# Reshaping a minibinder for a TusA family sulfurtransferase

The target, a sulfurtransferase TusA family protein from Chloroflexota, or possibly one domain of it: MQLSTPTPHKTIDLSGLRCPHLVVATMKALRSLECDQILQVITTDLNSPSNMTAWSRQSGHQLLELYDDDGRFYFFFRRGVETAVSSMPLEEVISNR

The starting minibinder, 80 residues long: SSAYERVALRLMRREAERNPKKMAKFERLRRELLALFRKFPGRPALVMGYFAAFFYDPLAEFFGGEAAVDRFMNAFNNLQ

Predicted starting complex, target first:
Amino acid sequence: MQLSTPTPHKTIDLSGLRCPHLVVATMKALRSLECDQILQVITTDLNSPSNMTAWSRQSGHQLLELYDDDGRFYFFFRRGVETAVSSMPLEEVISNR
Amino acid sequence: SSAYERVALRLMRREAERNPKKMAKFERLRRELLALFRKFPGRPALVMGYFAAFFYDPLAEFFGGEAAVDRFMNAFNNLQ
């Protein structure tokens, strides 16, 4: 199946940002969308492909595509259902409290 | 422990010390942060991103608003 670039509902440019700000800004933008809507995120931090891919796996949002072009990274996330935070762990490290 | 962990715990502890009613919440947030550091050793900036994103609302309540969470996150900008 074609893995074409989806048309984003919203785009945010996070050039120059690093963690933790990258992840929080992405999370806030995804919260502003409805489920299944698409967020495009633009970054320049060299660690962002690894960090954002890892975050996506834990967040309940789906990373649809990632590519780089001329020093920028372009992420496309589908808004999903966020993992509940206060009482439920991330997989292996979150425990009942 | 990393400088990220030490700074994060210092800031959270300071807040609970200024308002002792927050001490139980501090202890719960501390446990969650330390669990993330154990799960993702060697990636402290990512851990802070996970922590701040997954516990954003509890952190906003704990620190007193979204602007206070932003100030918390800014403490990590100089840790490179």
């Amino acid at each position: 199946m074609q893995l074409s670039t989806p048309t984003p509902h919203k785009t945010i440019d996070l050039s120059g940002l690093r963690c933790p700000h990258l992840v929080v800004a992405t999370m806030k933008a995804l919260r502003s969308l409805e489920c299944d809507q698409i967020l495009q995120v633009i970054t320049t931090d060299l660690n962002s492909p690894s960090n954002m891919t890892a975050w996506s796996r834990q967040s309940g949002h789906q990373l649809l595509e990632l590519y780089d072009d001329d020093g920028r990274f372009y992420f496309f996330f589908r808004r999903g259902v966020e993992t509940a935070v206060s009482s439920m762990p991330l997989e292996e490290v979150i425990s009942n409290r | 422990s990393s400088a990220y962990e030490r700074v994060a715990l210092r800031l959270m502890r300071r807040e609970a010390e200024r308002n002792p009613k927050k001490m139980a919440k501090f202890e719960r947030l501390r446990r969650e942060l330390l669990a993330l550091f154990r799960k993702f050793p060697g990636r402290p900036a990512l851990v802070m991103g996970y922590f701040a994103a997954f516990f954003y609302d509890p952190l906003a309540e704990f620190f007193g608003g979204e602007a206070a969470v932003d100030r918390f996150m800014n403490a990590f900008n100089n840790l490179q």

The site on the target is mostly helical. P20, V23, V24, M27 and W55 form a hydrophobic surface, accompanied by polar R18, H21, K28, R31, S50, N51 and Q58, while L90 contributes from farther along the chain. Every structure and binding outcome here comes from computation, not measurement.

Each step alters the parent sequence, the best binder so far, and substitutions are kept only if they improve on it.

## E to R at position 66, F to L at position 76

What happens when E66, salt-bridged to target K28, becomes arginine, and F76, resting on target P20, becomes leucine?

Predicted binding is greatly reduced, and no reliable pose emerges. Arginine may repel target K28, and leucine may cover the proline less well, but the effects cannot be separated.

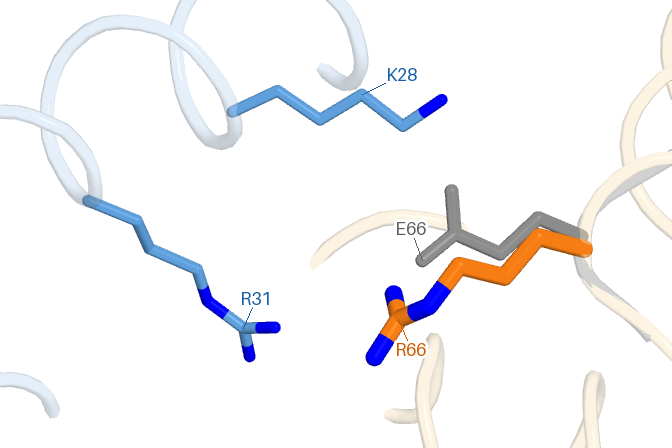
E to R at position 66 near target K28 and R31, with the old side chain gray, the new one orange and target residues blue. The close-ups each come from a single predicted structure, whose polar contacts are dashed; the discussion ignores those that don't recur across predictions.

## A to R at position 53, F to E at position 55

Binder A53 lies against target M27, and binder F55 against target V85. Can arginine and glutamate take their places?

Predicted affinity decreases sharply, and the binder cannot be placed with confidence. Burying charges against nonpolar side chains is probably costly.

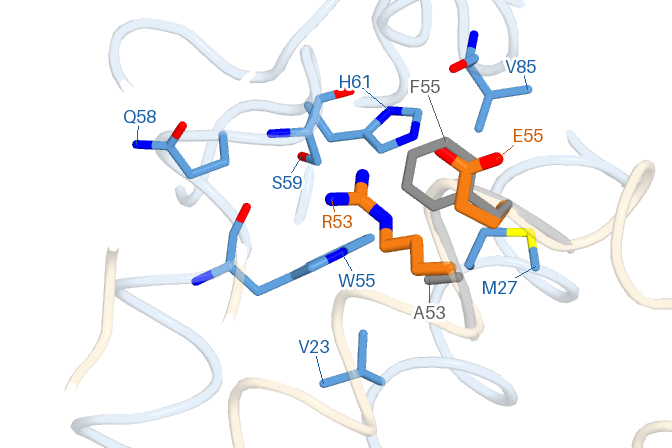
A to R at position 53 and F to E at position 55, with target M27, W55 and V85.

## A to K at position 24, N to D at position 77

Binder A24 has no lasting contact, while N77 grazes target R18 and H21. What do lysine and aspartate do here?

Predicted binding is improved, and both enter the parent sequence. D77 forms a hydrogen bond to target H21 and a backbone hydrogen bond to target R18. Binder K24 finds no steady partner, so aspartate seems the likelier contributor, though neither is tested alone.

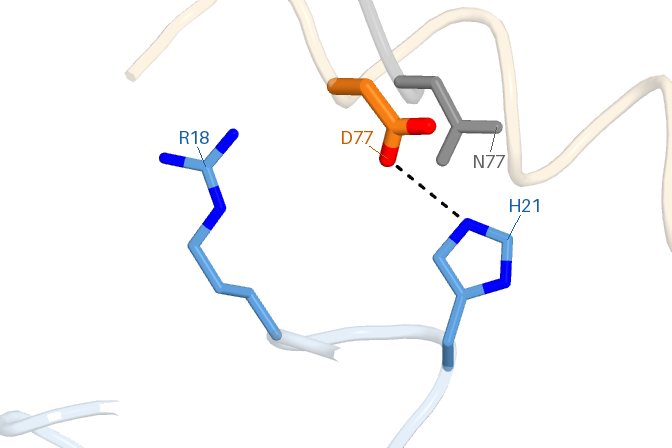
N to D at position 77, with target R18 and H21.

## G to Y at position 49, A to Y at position 52

Binder G49 skims target P20, V23 and V24, and binder A52 just reaches that same V24. Is there room for two tyrosines?

The pair is predicted to destabilize the complex severely, leaving no credible pose. The binder's third helix probably runs too close to the target to fit both rings.

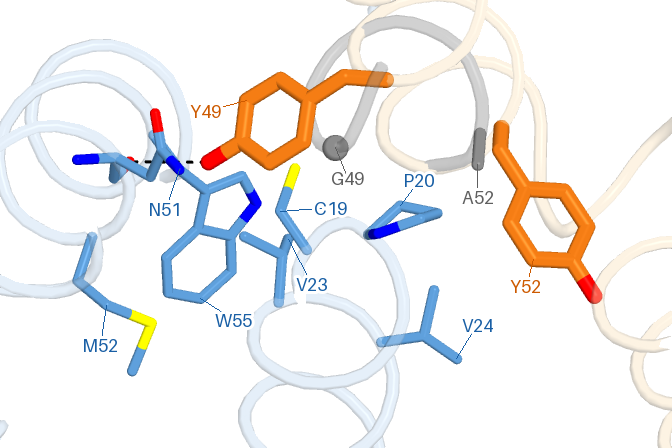
G to Y at position 49 and A to Y at position 52, with target P20, V23 and V24.

## N to D at position 74

What if N74, now in faint contact with target H21, becomes aspartate?

Predicted binding is essentially unchanged, so asparagine stays. D74 hydrogen-bonds to the histidine, perhaps adding little because binder D77 already engages it.

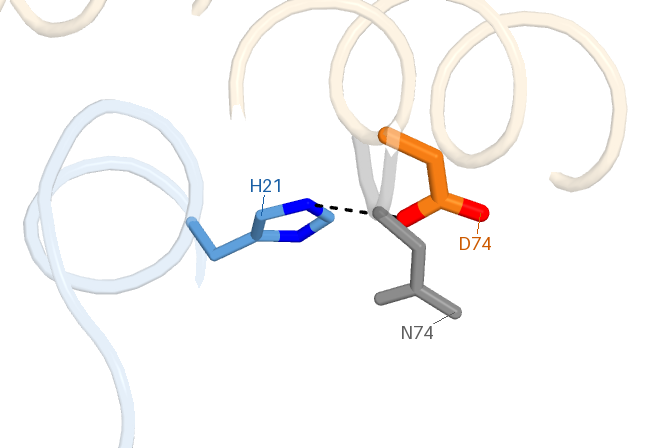
N to D at position 74, with target H21.

## A to I at position 52, F to L at position 55

Binder A52 brushes target V24, and binder F55 now rests on target L90. How do isoleucine and leucine compare?

Predicted affinity increases, and both are carried forward. I52 packs against the valine, plausibly filling spare space, and L55 keeps the leucine contact. Binder E32 and A35 gain contacts with target L90 and E91 respectively, while binder Y50 leaves target Q58. The credit belongs to the pair.

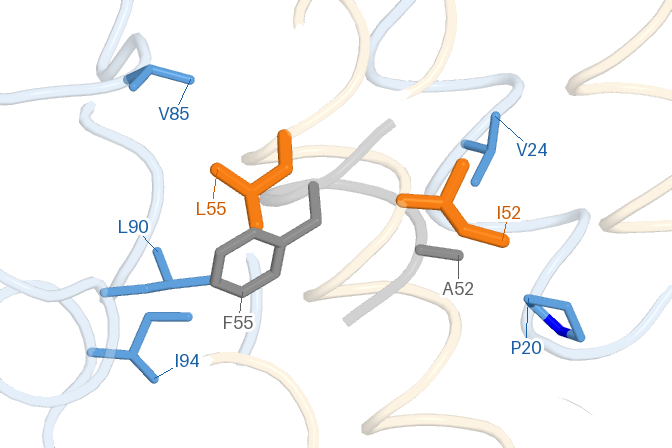
A to I at position 52 and F to L at position 55, with target V24 and L90.

## L to Q at position 55, E to A at position 66

Suppose L55, against target L90, becomes glutamine, and E66, now only glancing off target K28, becomes alanine. What follows?

This step is expected to reduce affinity. Neither new residue holds a contact, and binder E32, A35 and F40 lose contacts with the target's C-terminal stretch. Polar glutamine is probably a poor partner for leucine.

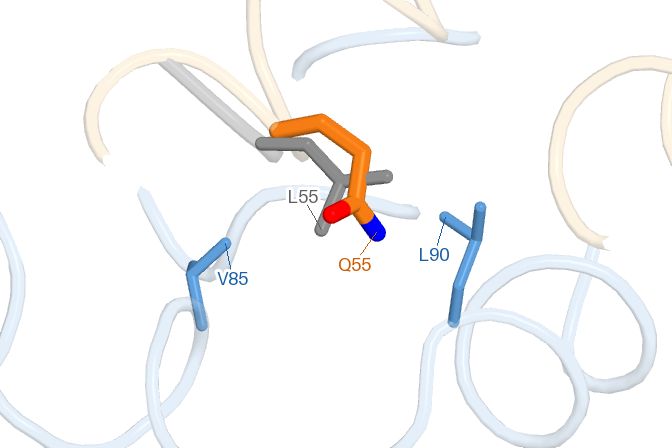
L to Q at position 55, with target V85 and L90.

## E to L at position 32

Binder E32 touches target P89 and L90 and hydrogen-bonds to the latter's backbone. How does leucine fare instead?

Predicted affinity stays about level, and the parent sequence stands. L32 moves to target V93 and I94, and binder Y50 regains target Q58, but binder A35 and F40 lose contacts. The gains and losses may cancel.

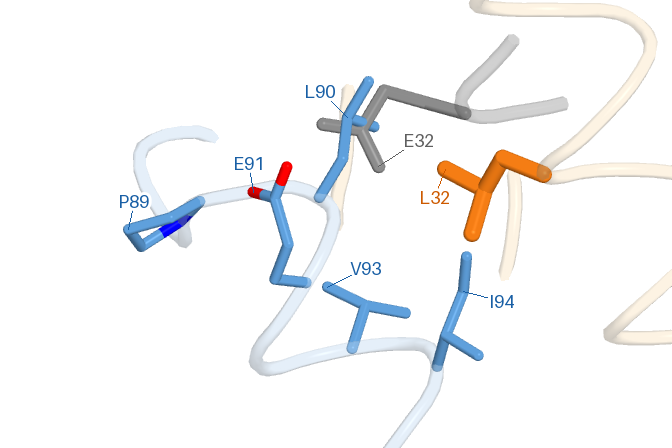
E to L at position 32, with target P89, L90, V93 and I94.

## E to I at position 32, I to T at position 52

What about isoleucine for E32, beside target P89 and L90, with threonine for I52, on target V24?

Together they are predicted to diminish binding. I32 has no steady partner, and binder A35 and F40 again lose contacts. T52 still meets the valine, but its smaller, more polar side chain may suit it less.

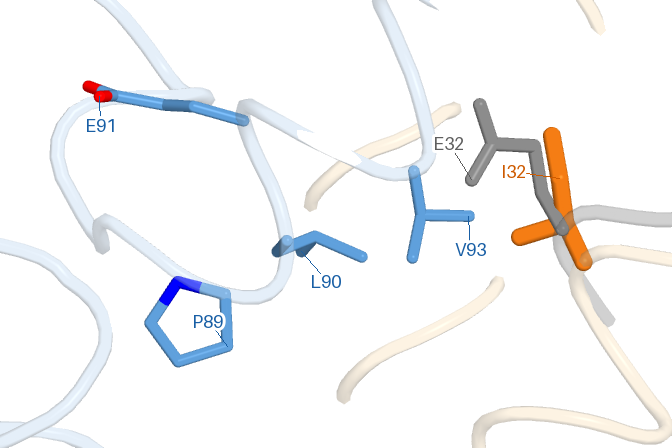
E to I at position 32, with target P89 and L90.

## A to F at position 45, L to Y at position 46

Binder A45 sits on target C19, and binder L46 on target N51. What do phenylalanine and tyrosine bring?

Predicted affinity decreases steeply, and the binder shifts. F45 meets target N47, S50 and N51, binder Y46 has no lasting contact, and binder D57 approaches the like charge of target E82. The added bulk may force the move.

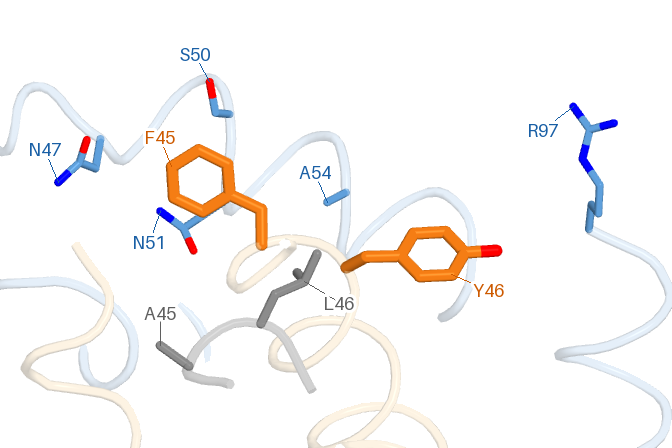
A to F at position 45 and L to Y at position 46, with target N47, S50 and N51.

## Y to L at position 50, A to L at position 53

Can leucines replace both Y50, now against target W55 and I94, and binder A53, against target M27?

Predicted binding is greatly reduced, with no dependable pose. Crowding at position 53 would fit the earlier arginine result, although both steps include another substitution.

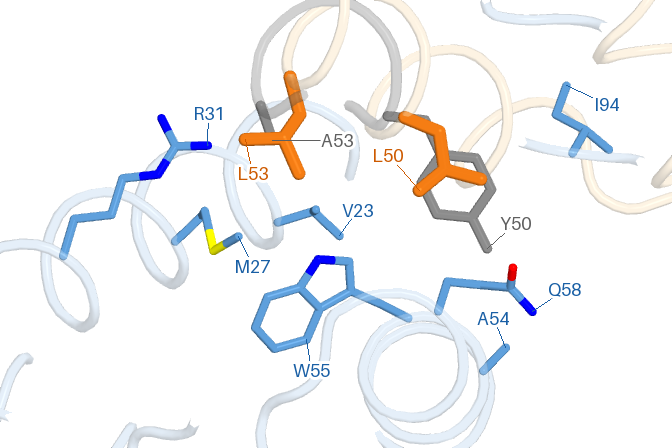
Y to L at position 50 and A to L at position 53, with target M27, W55 and I94.

## Y to W at position 50

Does it matter if Y50, on target W55 and I94, grows into tryptophan?

Predicted binding is about unchanged, so tyrosine remains. W50 keeps both partners and adds target Q58, and binder L36 and I52 also gain contacts. Binder F40 loses target S95 and N96, possibly offsetting this.

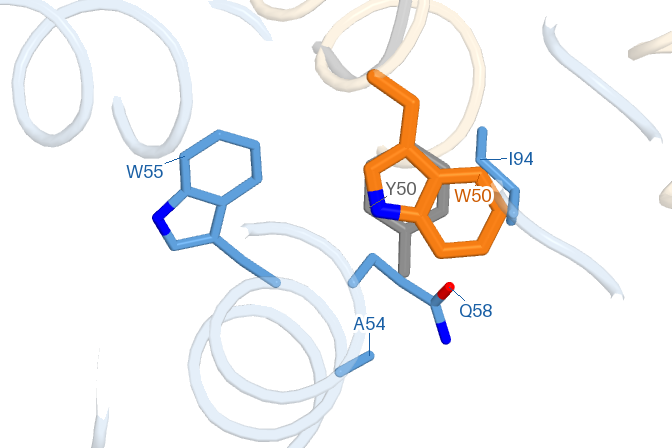
Y to W at position 50, with target W55, Q58 and I94.

## M to F at position 48

Binder M48 covers target P20. How does phenylalanine serve there?

It is predicted to destabilize the complex. F48 still covers the proline, while binder F40 loses target S95 and N96. Flexible methionine may fit more easily than a rigid ring.

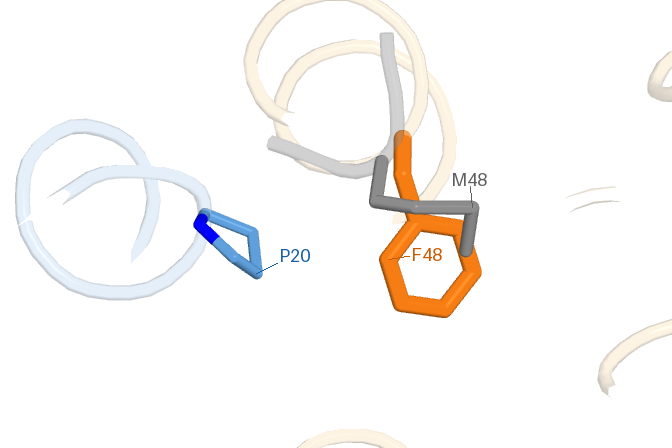
M to F at position 48, with target P20.

## L to M at position 36, R to Q at position 43

Binder L36 leans on target L90, and binder R43 hydrogen-bonds to target S50 and N51. What comes of methionine and glutamine?

Predicted affinity decreases. M36 only grazes target M88, and Q43 scarcely reaches target N51. The lost packing and hydrogen bonds probably outweigh contacts gained elsewhere.

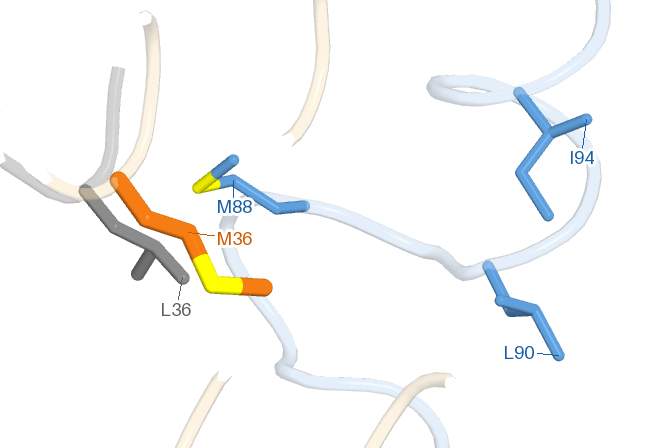
L to M at position 36, with target M88 and L90.

## Y to T at position 50

What if Y50, against target W55 and I94, shrinks to threonine?

Predicted affinity hardly moves, and the substitution is not kept. T50 makes only light contact with target V23, W55 and I94, suggesting that the ring is dispensable.

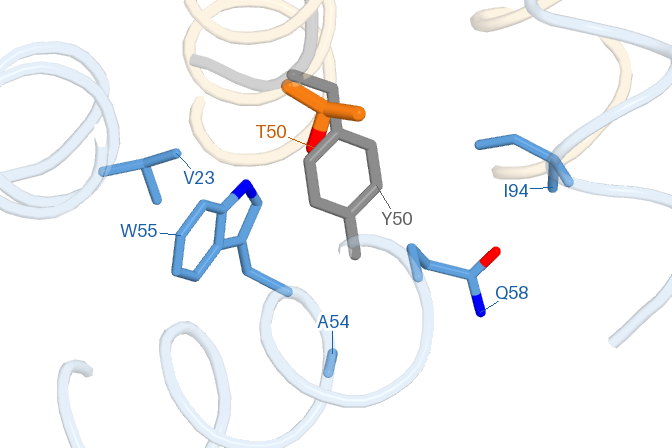
Y to T at position 50, with target V23, W55 and I94.

## Y to I at position 50

And if that same Y50, on target W55 and I94, becomes isoleucine?

This substitution is predicted to boost binding and joins the parent sequence. Binder I50 and F40 both settle against target Q58, and binder Q80 packs against and hydrogen-bonds to target R18, though some contacts with the target's C-terminal stretch disappear. A compact hydrophobic side chain may let the binder seat better.

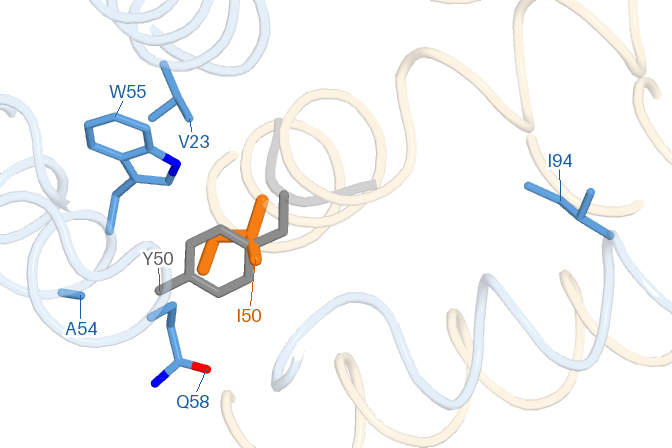
Y to I at position 50, with target W55, Q58 and I94.

## K to W at position 24, G to I at position 49

Binder K24 has no steady partner, and G49 skims target P20, V23 and V24. How are tryptophan and isoleucine received?

They are expected to reduce affinity drastically, and no convincing pose remains. As with tyrosine earlier, bulk at position 49 is the suspect, though it is never tested alone.

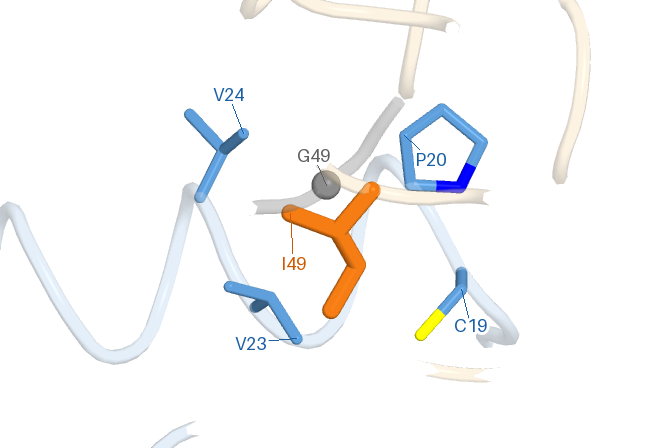
G to I at position 49, with target P20, V23 and V24.

## I to L at position 52, F to Y at position 76

What happens when I52, on target V24, becomes leucine, and F76, on target P20, becomes tyrosine?

Predicted binding is reduced. Both residues keep their partners, so the contacts do not explain the loss.

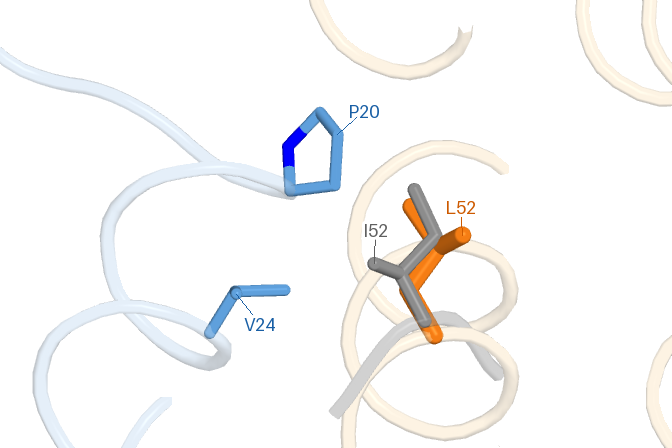
I to L at position 52, with target P20 and V24.

## A to P at position 53

Can proline stand in for A53 against target M27?

It is predicted to destabilize the complex greatly. P53 touches target V23, V24, M27 and W55, but the binder shifts, and its F40, A45 and Q80 lose interactions. Proline is larger than alanine and lacks a backbone NH, so it may both crowd the site and distort the helix.

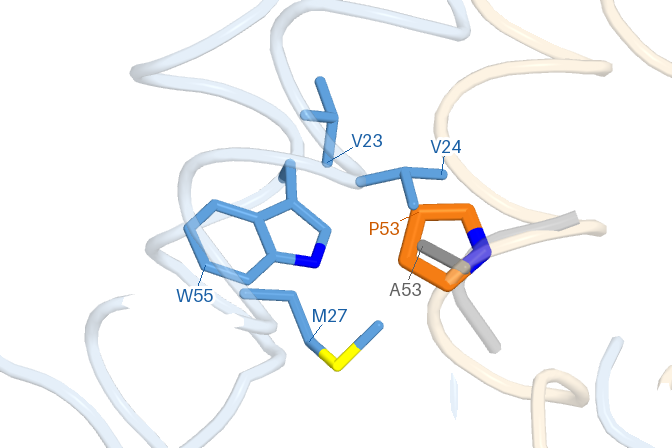
A to P at position 53, with target V23, V24, M27 and W55.

## What this target wants from a binder

The best design overall: SSAYERVALRLMRREAERNPKKMKKFERLRRELLALFRKFPGRPALVMGIFIAFLYDPLAEFFGGEAAVDRFMNAFDNLQ

It carries A to K at position 24, Y to I at position 50, A to I at position 52, F to L at position 55 and N to D at position 77. Predicted binding is greatly improved over the start, and the interface is modelled with confidence.

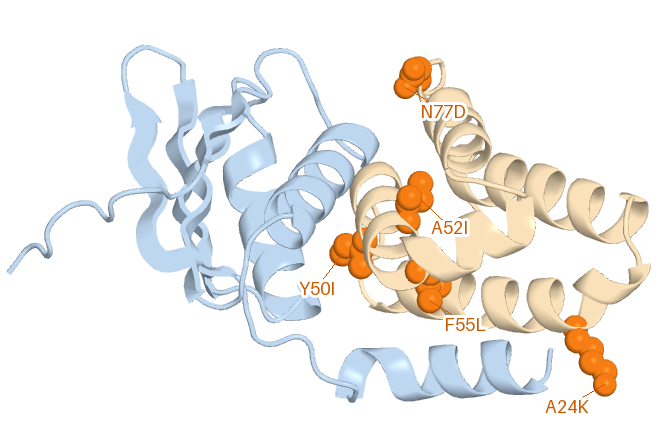
The final complex, with the target pale blue, the binder pale orange and side chains that differ from the start as orange spheres.

The predictions favor a closely fitted hydrophobic center: binder M48, M73 and F76 around target P20, isoleucine at position 52 on target V24, and leucine at position 55 on target L90. Binder position 50 tolerates several sizes, with isoleucine, against target Q58, the best of those tried.

Around this center, the favored design pairs polar groups: binder R43 with target S50 and N51, binder D57 with target R31, binder Y56 and D70 with target K28, binder D77 with target H21, and binder Q80 with target R18.

The predictions also favor keeping binder positions 45, 49 and 53 small. They argue against proline at 53 and phenylalanine at 48 and, less certainly because the substitutions come in pairs, against polar residues at 52 or 55 and a positive charge at 66.